Student: The target is a PucR family transcriptional regulator from Streptomyces, possibly just one domain: MTGPELAESLLRETDDAGVRAATRLLGAYDDGSWLRRLMEDRTLETAADRPMIKRSGAHRSVDWEALGRLMLTLGWSRRASRSEVAVLEVAASLVGGCAVRLRQVVEALDEAELRLVLRAVEEAADGRRT

The starting design is a 94-residue minibinder: SISSAEAIARLEAEYEEGSATLGKTAKKLKAKKGKISKEELEKELQKQLKKNLEEFQKLVDSLPQEEEVLDAADPILVLMLRDYTRNYDFVFKN

The two are predicted to dock like this:
């Protein structure tokens, strides 16, 4: 399953434009590596003291509250690269309105990664036009 | 200079001290429910976590910069966040 396909599987019950854009960003970045970690990495589950993926009946979604807490320590970790932190910060910002420092994001991302972020921002804006 | 094992033991001791302080802060904040806003309670709890992270990083920076020592810090960061999550639940959930 590709990262984008994984992202779509986590969106079936979500109408929030920011949540949809953030989930797709994480699906596109590094072939969904963040989404795979949220599903499979037991250290993240330990840190959150709960699964990072919520179940609601037959559907699954990212636990954005738990992910927001992860951000409190992520920048101190040697196991997350600067681009990984930046992408996750942008995703959390799209969902919960957490501030990001754009200069730090631009400095952390290569050209292709930055285009993914810009597309996510555009998608979030377009999705609010209803 | 100290051994990697001694360095890791110091990291674990710093974690334990910070964990105890966070728990004491959480108890004080729980007693203040209803007197100050949820936003202020959460801000104070996060402030204690950030203080603990800063003290922990100072210790890491003072120790031998060997891979084994630096690699031991990440599991402790996981525990620090877990402790924050559990203390958050203690303060805000009944």
């Amino acid at each position: 399953m590709t990262g984008p396909e994984l992202a779509e599987s986590l969106l079936r019950e979500t109408d929030d434009a920011g949540v949809r854009a953030a989930t797709r960003l994480l699906g596109a970045y590094d072939d969904g590596s963040w989404l795979r970690r949220l599903m499979e990495d037991r250290t993240l589950e330990t840190a959150a003291d709960r699964p990072m993926i919520k179940r609601s009946g037959a559907h699954r979604s990212v636990d954005w509250e738990a992910l927001g807490r992860l951000m409190l320590t992520l920048g101190w970790s040697r196991r997350a690269s600067r681009s990984e932190v930046a992408v996750l910060e942008v995703a959390a910002s799209l969902v919960g309105g957490c501030a990001v420092r754009l200069r730090q994001v631009v400095e952390a991302l290569d050209e292709a990664e930055l285009r993914l972020v810009l597309r996510a921002v555009e998608e979030a804006a377009d999705g609010r036009r209803t | 200079s100290i051994s990697s094992a001694e360095a890791i033991a110091r990291l674990e001791a710093e974690y334990e001290e910070g964990s105890a302080t966070l728990g004491k802060t959480a108890k004080k904040l729980k007693a203040k429910k209803g007197k100050i806003s949820k936003e202020e309670l959460e801000k104070e709890l996060q402030k204690q976590l950030k203080k603990n992270l800063e003290e922990f990083q100072k210790l890491v920076d003072s120790l031998p910069q060997e891979e084994e020592v630096l690699d031991a810090a990440d599991p402790i960061l996981v525990l620090m966040l877990r402790d924050y999550t559990r203390n958050y639940d203690f303060v805000f959930k009944n």

Where do they meet?

Tutor: The binder's third helix runs from the target's T46–R50 stretch, past helical R69, L72 and T73, to W76 and a loop carrying R78 and R79. Its second helix also covers target L72, T73 and W76. All structures and binding effects here are predicted by computation, not measured experimentally.

Student: What happens with T85→Y and Y88→E in the binder?

Tutor: This mutant is expected to reduce affinity sharply. Originally, third-helix T85 rests against target A48 and D49, and Y88 against target R69. The mutant has no reliable placement, and neither change can be blamed individually.

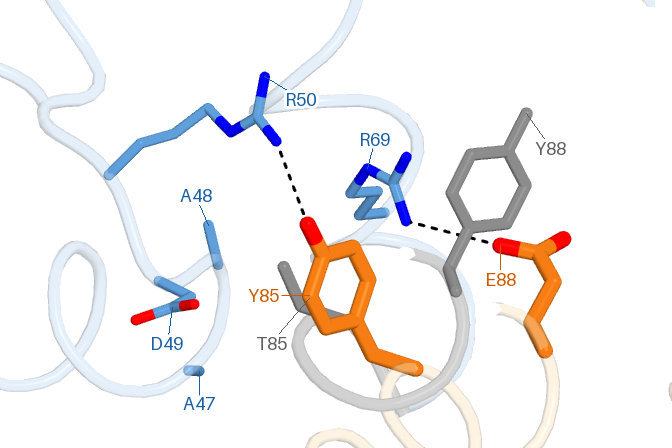
T85→Y and Y88→E near target A47–R50 and R69, with old side chains gray, new ones orange and target residues blue. Throughout, dashed lines are the polar contacts of just the one model drawn; the text counts only contacts that most of the models share.

Student: And L81→Y, one helical turn earlier?

Tutor: Predicted affinity falls. Leucine fits against target A47, R69, L70 and T73. Tyrosine leaves R69 and L70, reaches target L74 and hydrogen-bonds to the target backbone at T73 and G75. Binder L53 loses target T73 and W76, suggesting that the ring disturbs the neighboring helix's fit.

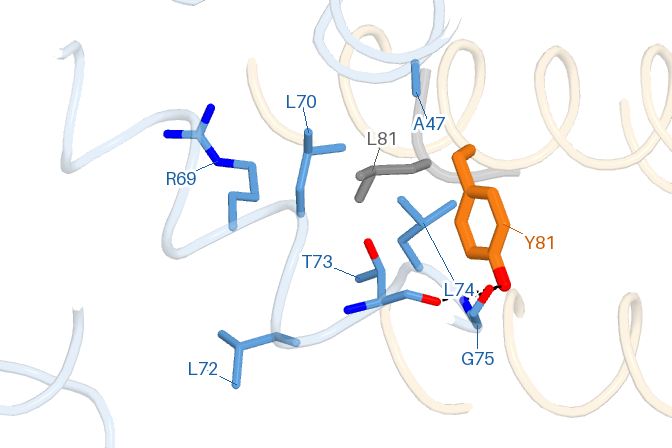
L81→Y with target A47, R69, L70 and L72–G75.

Student: What about T85→K?

Tutor: A large loss of affinity is expected. Threonine's packing on target A48 and D49 gives way to an uncertain binding arrangement. Despite the nearby acid, lysine may be too long, or be repelled by target R69.

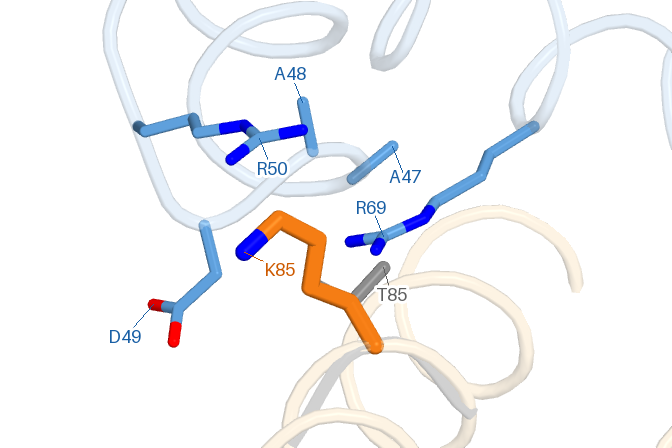
T85→K overlaid on the earlier pose, near target A47–R50 and R69.

Student: And T85→N?

Tutor: That is expected to enhance affinity greatly, making this the best design so far. Asparagine gives up target D49 but keeps A48, and hydrogen-bonds to the target's A47 backbone and R69. Its short, neutral amide can both donate and accept hydrogen bonds, which probably suits these partners.

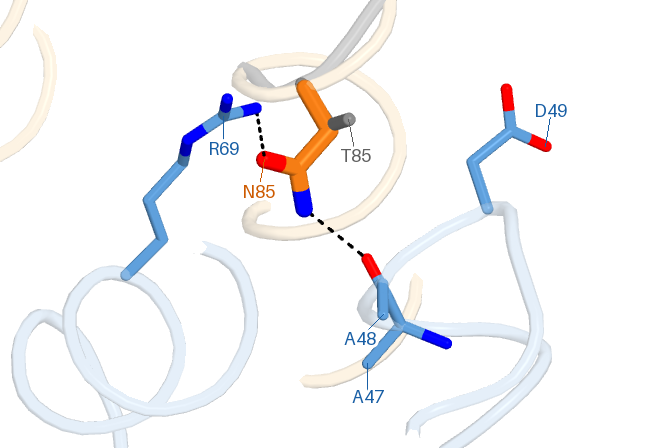
T85→N with target A47, A48, D49 and R69.

Student: Building on N85, what do L70→D and V78→Q do?

Tutor: They are expected to reduce affinity substantially. On the third helix, L70 lies against target R78, and V78 against target T46 and A47. Making both polar may spoil that packing, but the mutant cannot be placed confidently enough to tell.

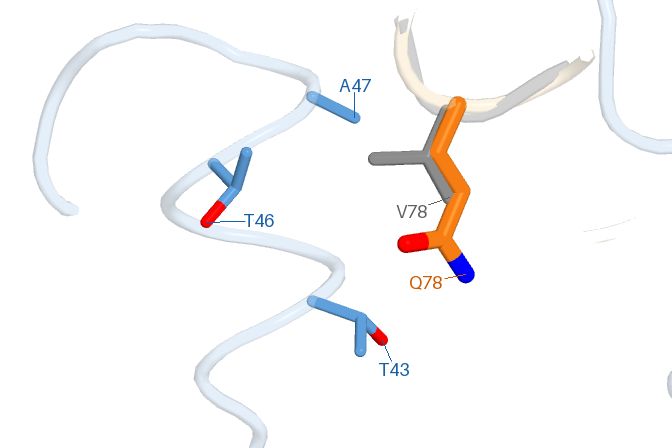
V78→Q overlaid on the earlier pose, near target T43, T46 and A47.

Student: How about K50→Q with L81→A?

Tutor: Predicted affinity rises, and both join the best design so far. Alanine keeps target A47 and T73 while releasing R69 and L70, and binder L49 and V78 gain target T73 and T43, respectively. Second-helix Q50 grazes target W76, whereas lysine has no lasting contact. A smaller residue 81 may let the helices settle, though the changes aren't separated.

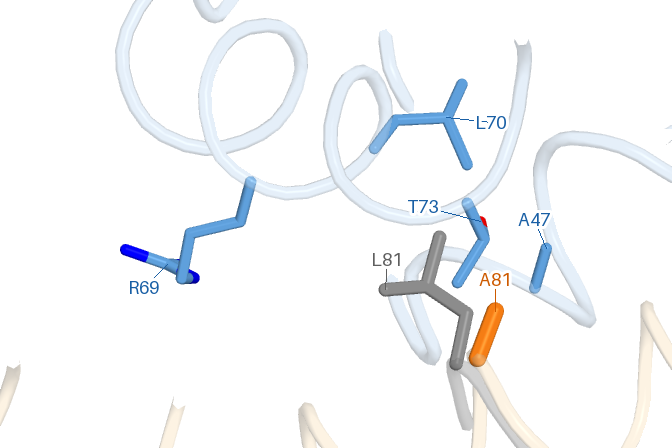
L81→A with target A47, R69, L70 and T73.

Student: What follows from A81→L and N85→S?

Tutor: The pair is expected to reduce affinity. Leucine touches more of the target, but binder L49 and V78 lose their new contacts. Serine bonds to the target backbone at A47 and A48, yet lacks asparagine's hydrogen bond to target R69. Either change could be responsible.

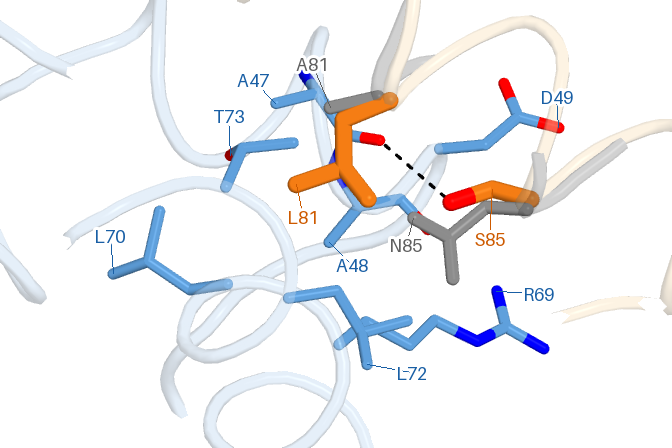
A81→L and N85→S with target A47–D49, R69, L70, L72 and T73.

Student: And L77→P with R86→P?

Tutor: Expect much weaker binding. Binder L77 normally sits against target W76 and S77, while R86 forms a salt bridge with target D49. No dependable complex emerges with the prolines, which lack a backbone hydrogen-bond donor and may distort the third helix.

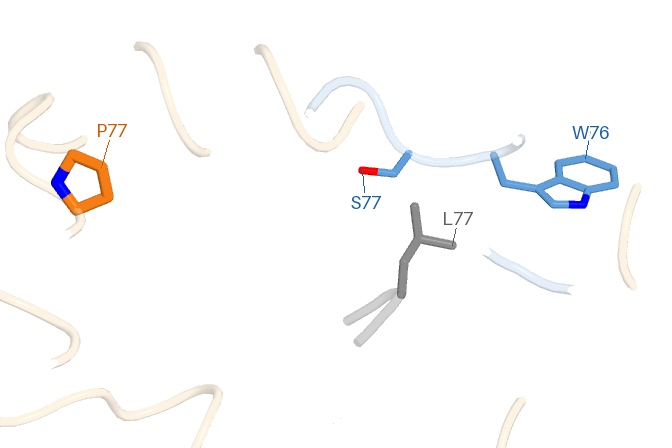
L77→P overlaid on the earlier pose, beside target W76 and S77.

Student: What does A81→T do?

Tutor: It is expected to reduce affinity greatly. Threonine retains target A47 and T73 and adds L74, but binder L49 loses target L72, and L53 loses target T73 and W76. This resembles the tyrosine mutant. Threonine branches close to the backbone, so shape may matter here alongside size.

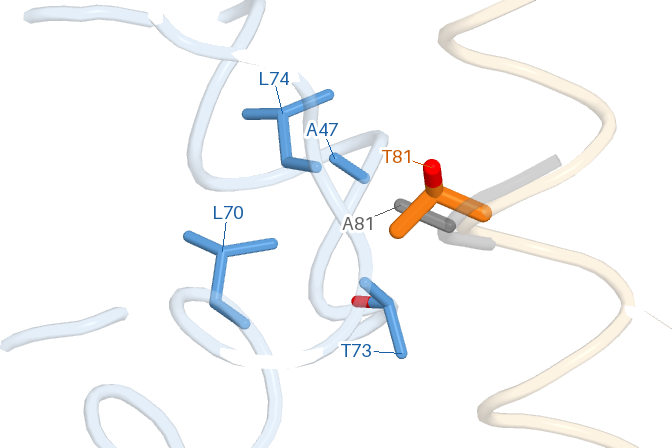
A81→T with target A47, L70, T73 and L74.

Student: And D71→E?

Tutor: Modelled affinity drops. Although third-helix D71 pairs with target R78 in the starting design, neither acid holds a steady contact in this comparison. The second helix loses packing on target L72 and W76, but the local contacts don't explain why.

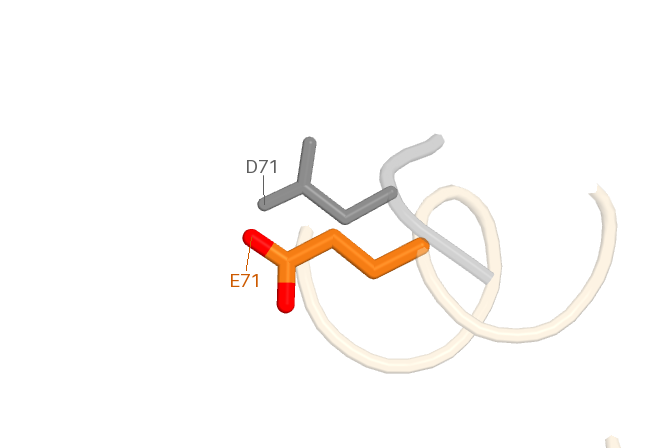
D71→E, with no target residue close enough to draw.

Student: What about D74→E plus L77→S?

Tutor: A steep fall in affinity is predicted. Either acid at binder position 74 forms a salt bridge with target R79. Serine hydrogen-bonds to R79 too, but abandons leucine's packing on target W76 and S77, and binder L53 also loses W76. Lost nonpolar cover plausibly outweighs the polar gains, though neither change is isolated.

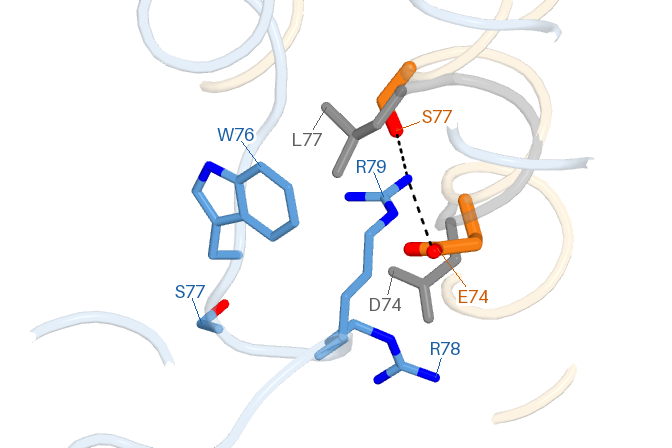
D74→E and L77→S with target W76–R79.

Student: How do R82→L and R86→Y fare?

Tutor: Together they are expected to reduce affinity markedly. Binder L82 still touches target T46 and D49, but the backbone hydrogen bond to target A47 disappears. Y86 makes no lasting contact, sacrificing the salt bridge to target D49. That acidic spot probably prefers a positive partner.

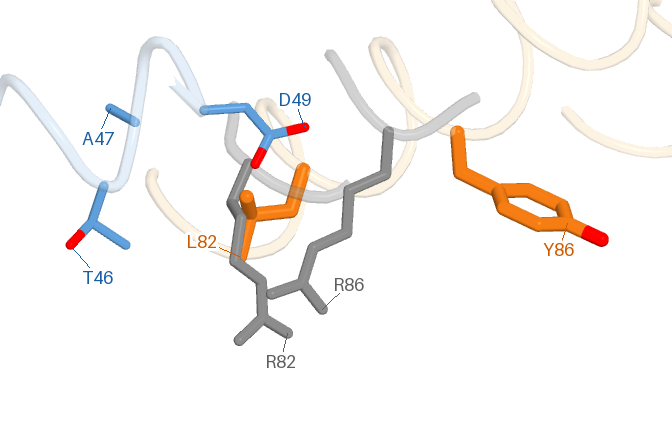
R82→L and R86→Y with target T46, A47 and D49.

Student: And E54→L, on the second helix?

Tutor: Predicted affinity is essentially unchanged, so E54 stays. Both side chains lie against target W76, and extra hydrophobicity here apparently adds little.

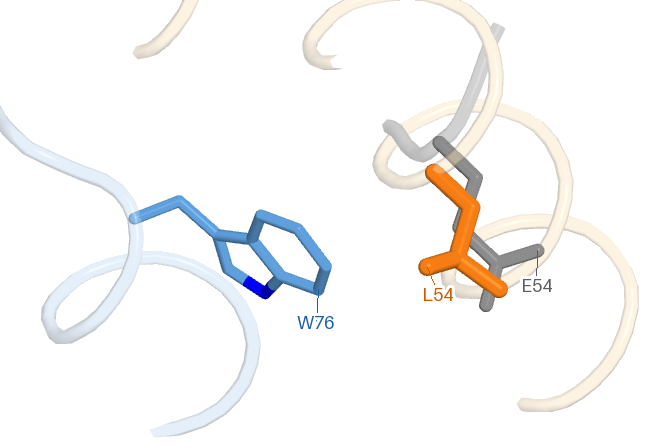
E54→L beside target W76.

Student: What about Q46→E and Q50→L on that helix?

Tutor: They are expected to leave affinity about the same, and neither is kept. Glutamate touches target L72 just as Q46 does, while L50 loses glutamine's faint contact with target W76. That contact seems dispensable.

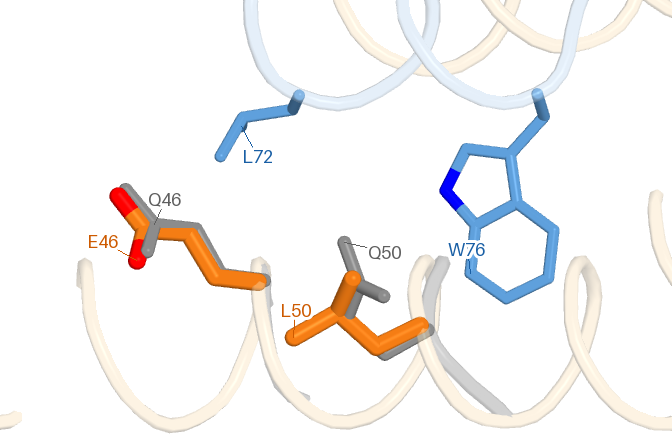
Q46→E and Q50→L with target L72 and W76.

Student: What do K27→E and P75→D do?

Tutor: They are expected to enhance affinity, and both enter the best design so far. Third-helix P75 has no steady target partner, whereas aspartate forms a salt bridge with target R79. Neighboring binder D74 gains one with target R78. First-helix position 27 stays out of contact either way, so D75 is the likelier contributor, though it isn't tested alone.

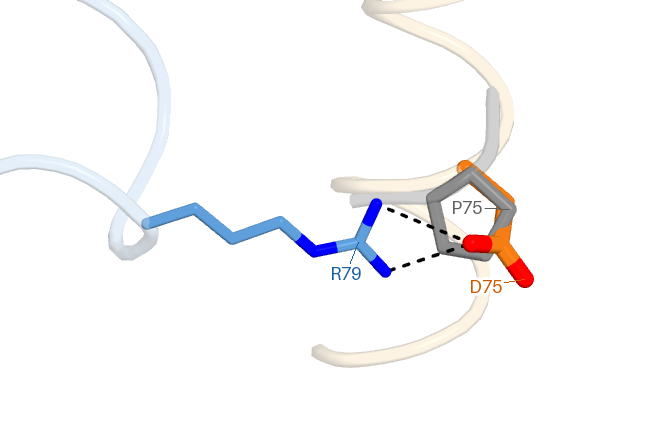
P75→D beside target R79.

Student: From there, how about Q57→W and L77→S?

Tutor: Weaker binding is predicted. Binder Q57 and L77 both touch target W76, and neither replacement does. Serine again hydrogen-bonds to target R79, while binder L53 and E54 also lose W76. Both S77 mutants thus suggest that covering this ring matters, although each carries another change.

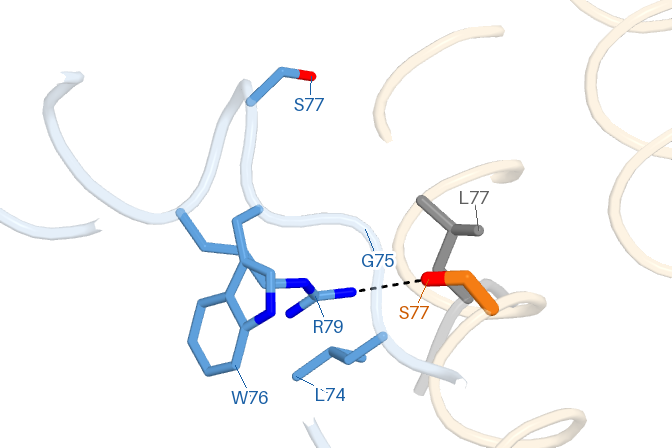
L77→S with target L74–S77 and R79.

Student: And L53→F with L70→D?

Tutor: This mutant is expected to reduce affinity considerably. Phenylalanine keeps leucine's contacts with target T73 and W76. Aspartate, however, loses the packing on target R78, and binder E67 loses its salt bridge there. Arginine's hydrocarbon stem may need a nonpolar neighbor, which fits both D70 mutants without being proven by either.

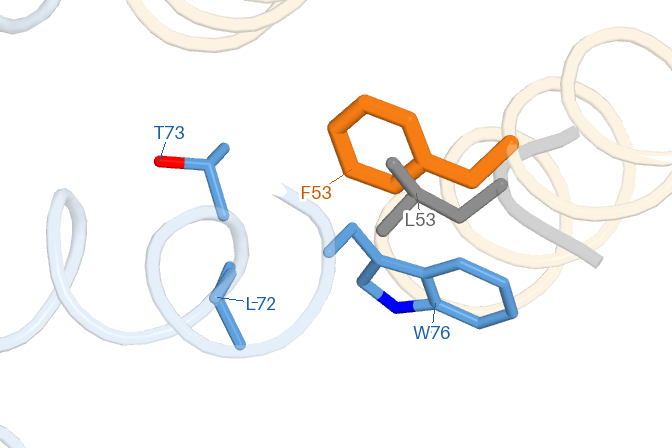
L53→F with target L72, T73 and W76.

Student: Which design comes out best overall?

Tutor: The one carrying K27→E, K50→Q, P75→D, L81→A and T85→N. It has a confidently modelled interface and is expected to bind far more strongly than the starting design: SISSAEAIARLEAEYEEGSATLGKTAEKLKAKKGKISKEELEKELQKQLQKNLEEFQKLVDSLPQEEEVLDAADDILVLMARDYNRNYDFVFKN

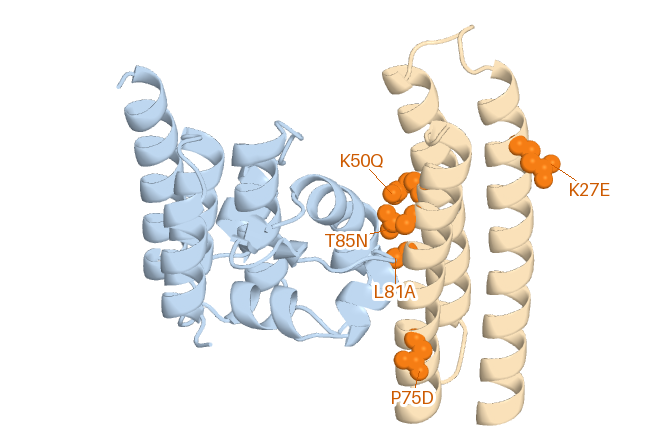
The final complex, with the target pale blue, the binder pale orange and side chains that differ from the start as orange spheres.

Student: So what does this target want from a binder?

Tutor: The predictions most clearly favor asparagine at binder position 85, linking the target's A47 backbone and R69. They also favor a small alanine at 81, with binder leucines 49, 53 and 77 covering target L72, T73 and W76, and V78 against target T43, T46 and A47.

Around that core, paired changes point to complementary charges: binder E67, D71, D74 and D75 facing target R78 and R79, supported by nonpolar binder L70, and binder R86 facing target D49. Binder positions 46, 50 and 54 appear more tolerant.

The predictions argue against lysine at 85 and threonine or tyrosine at 81, and against lengthening D71. Less directly, they disfavor prolines at 77 and 86, and trading nonpolar packing at 70, 77 or 78 for polar side chains. A new hydrogen bond seems a poor exchange for losing cover over target W76.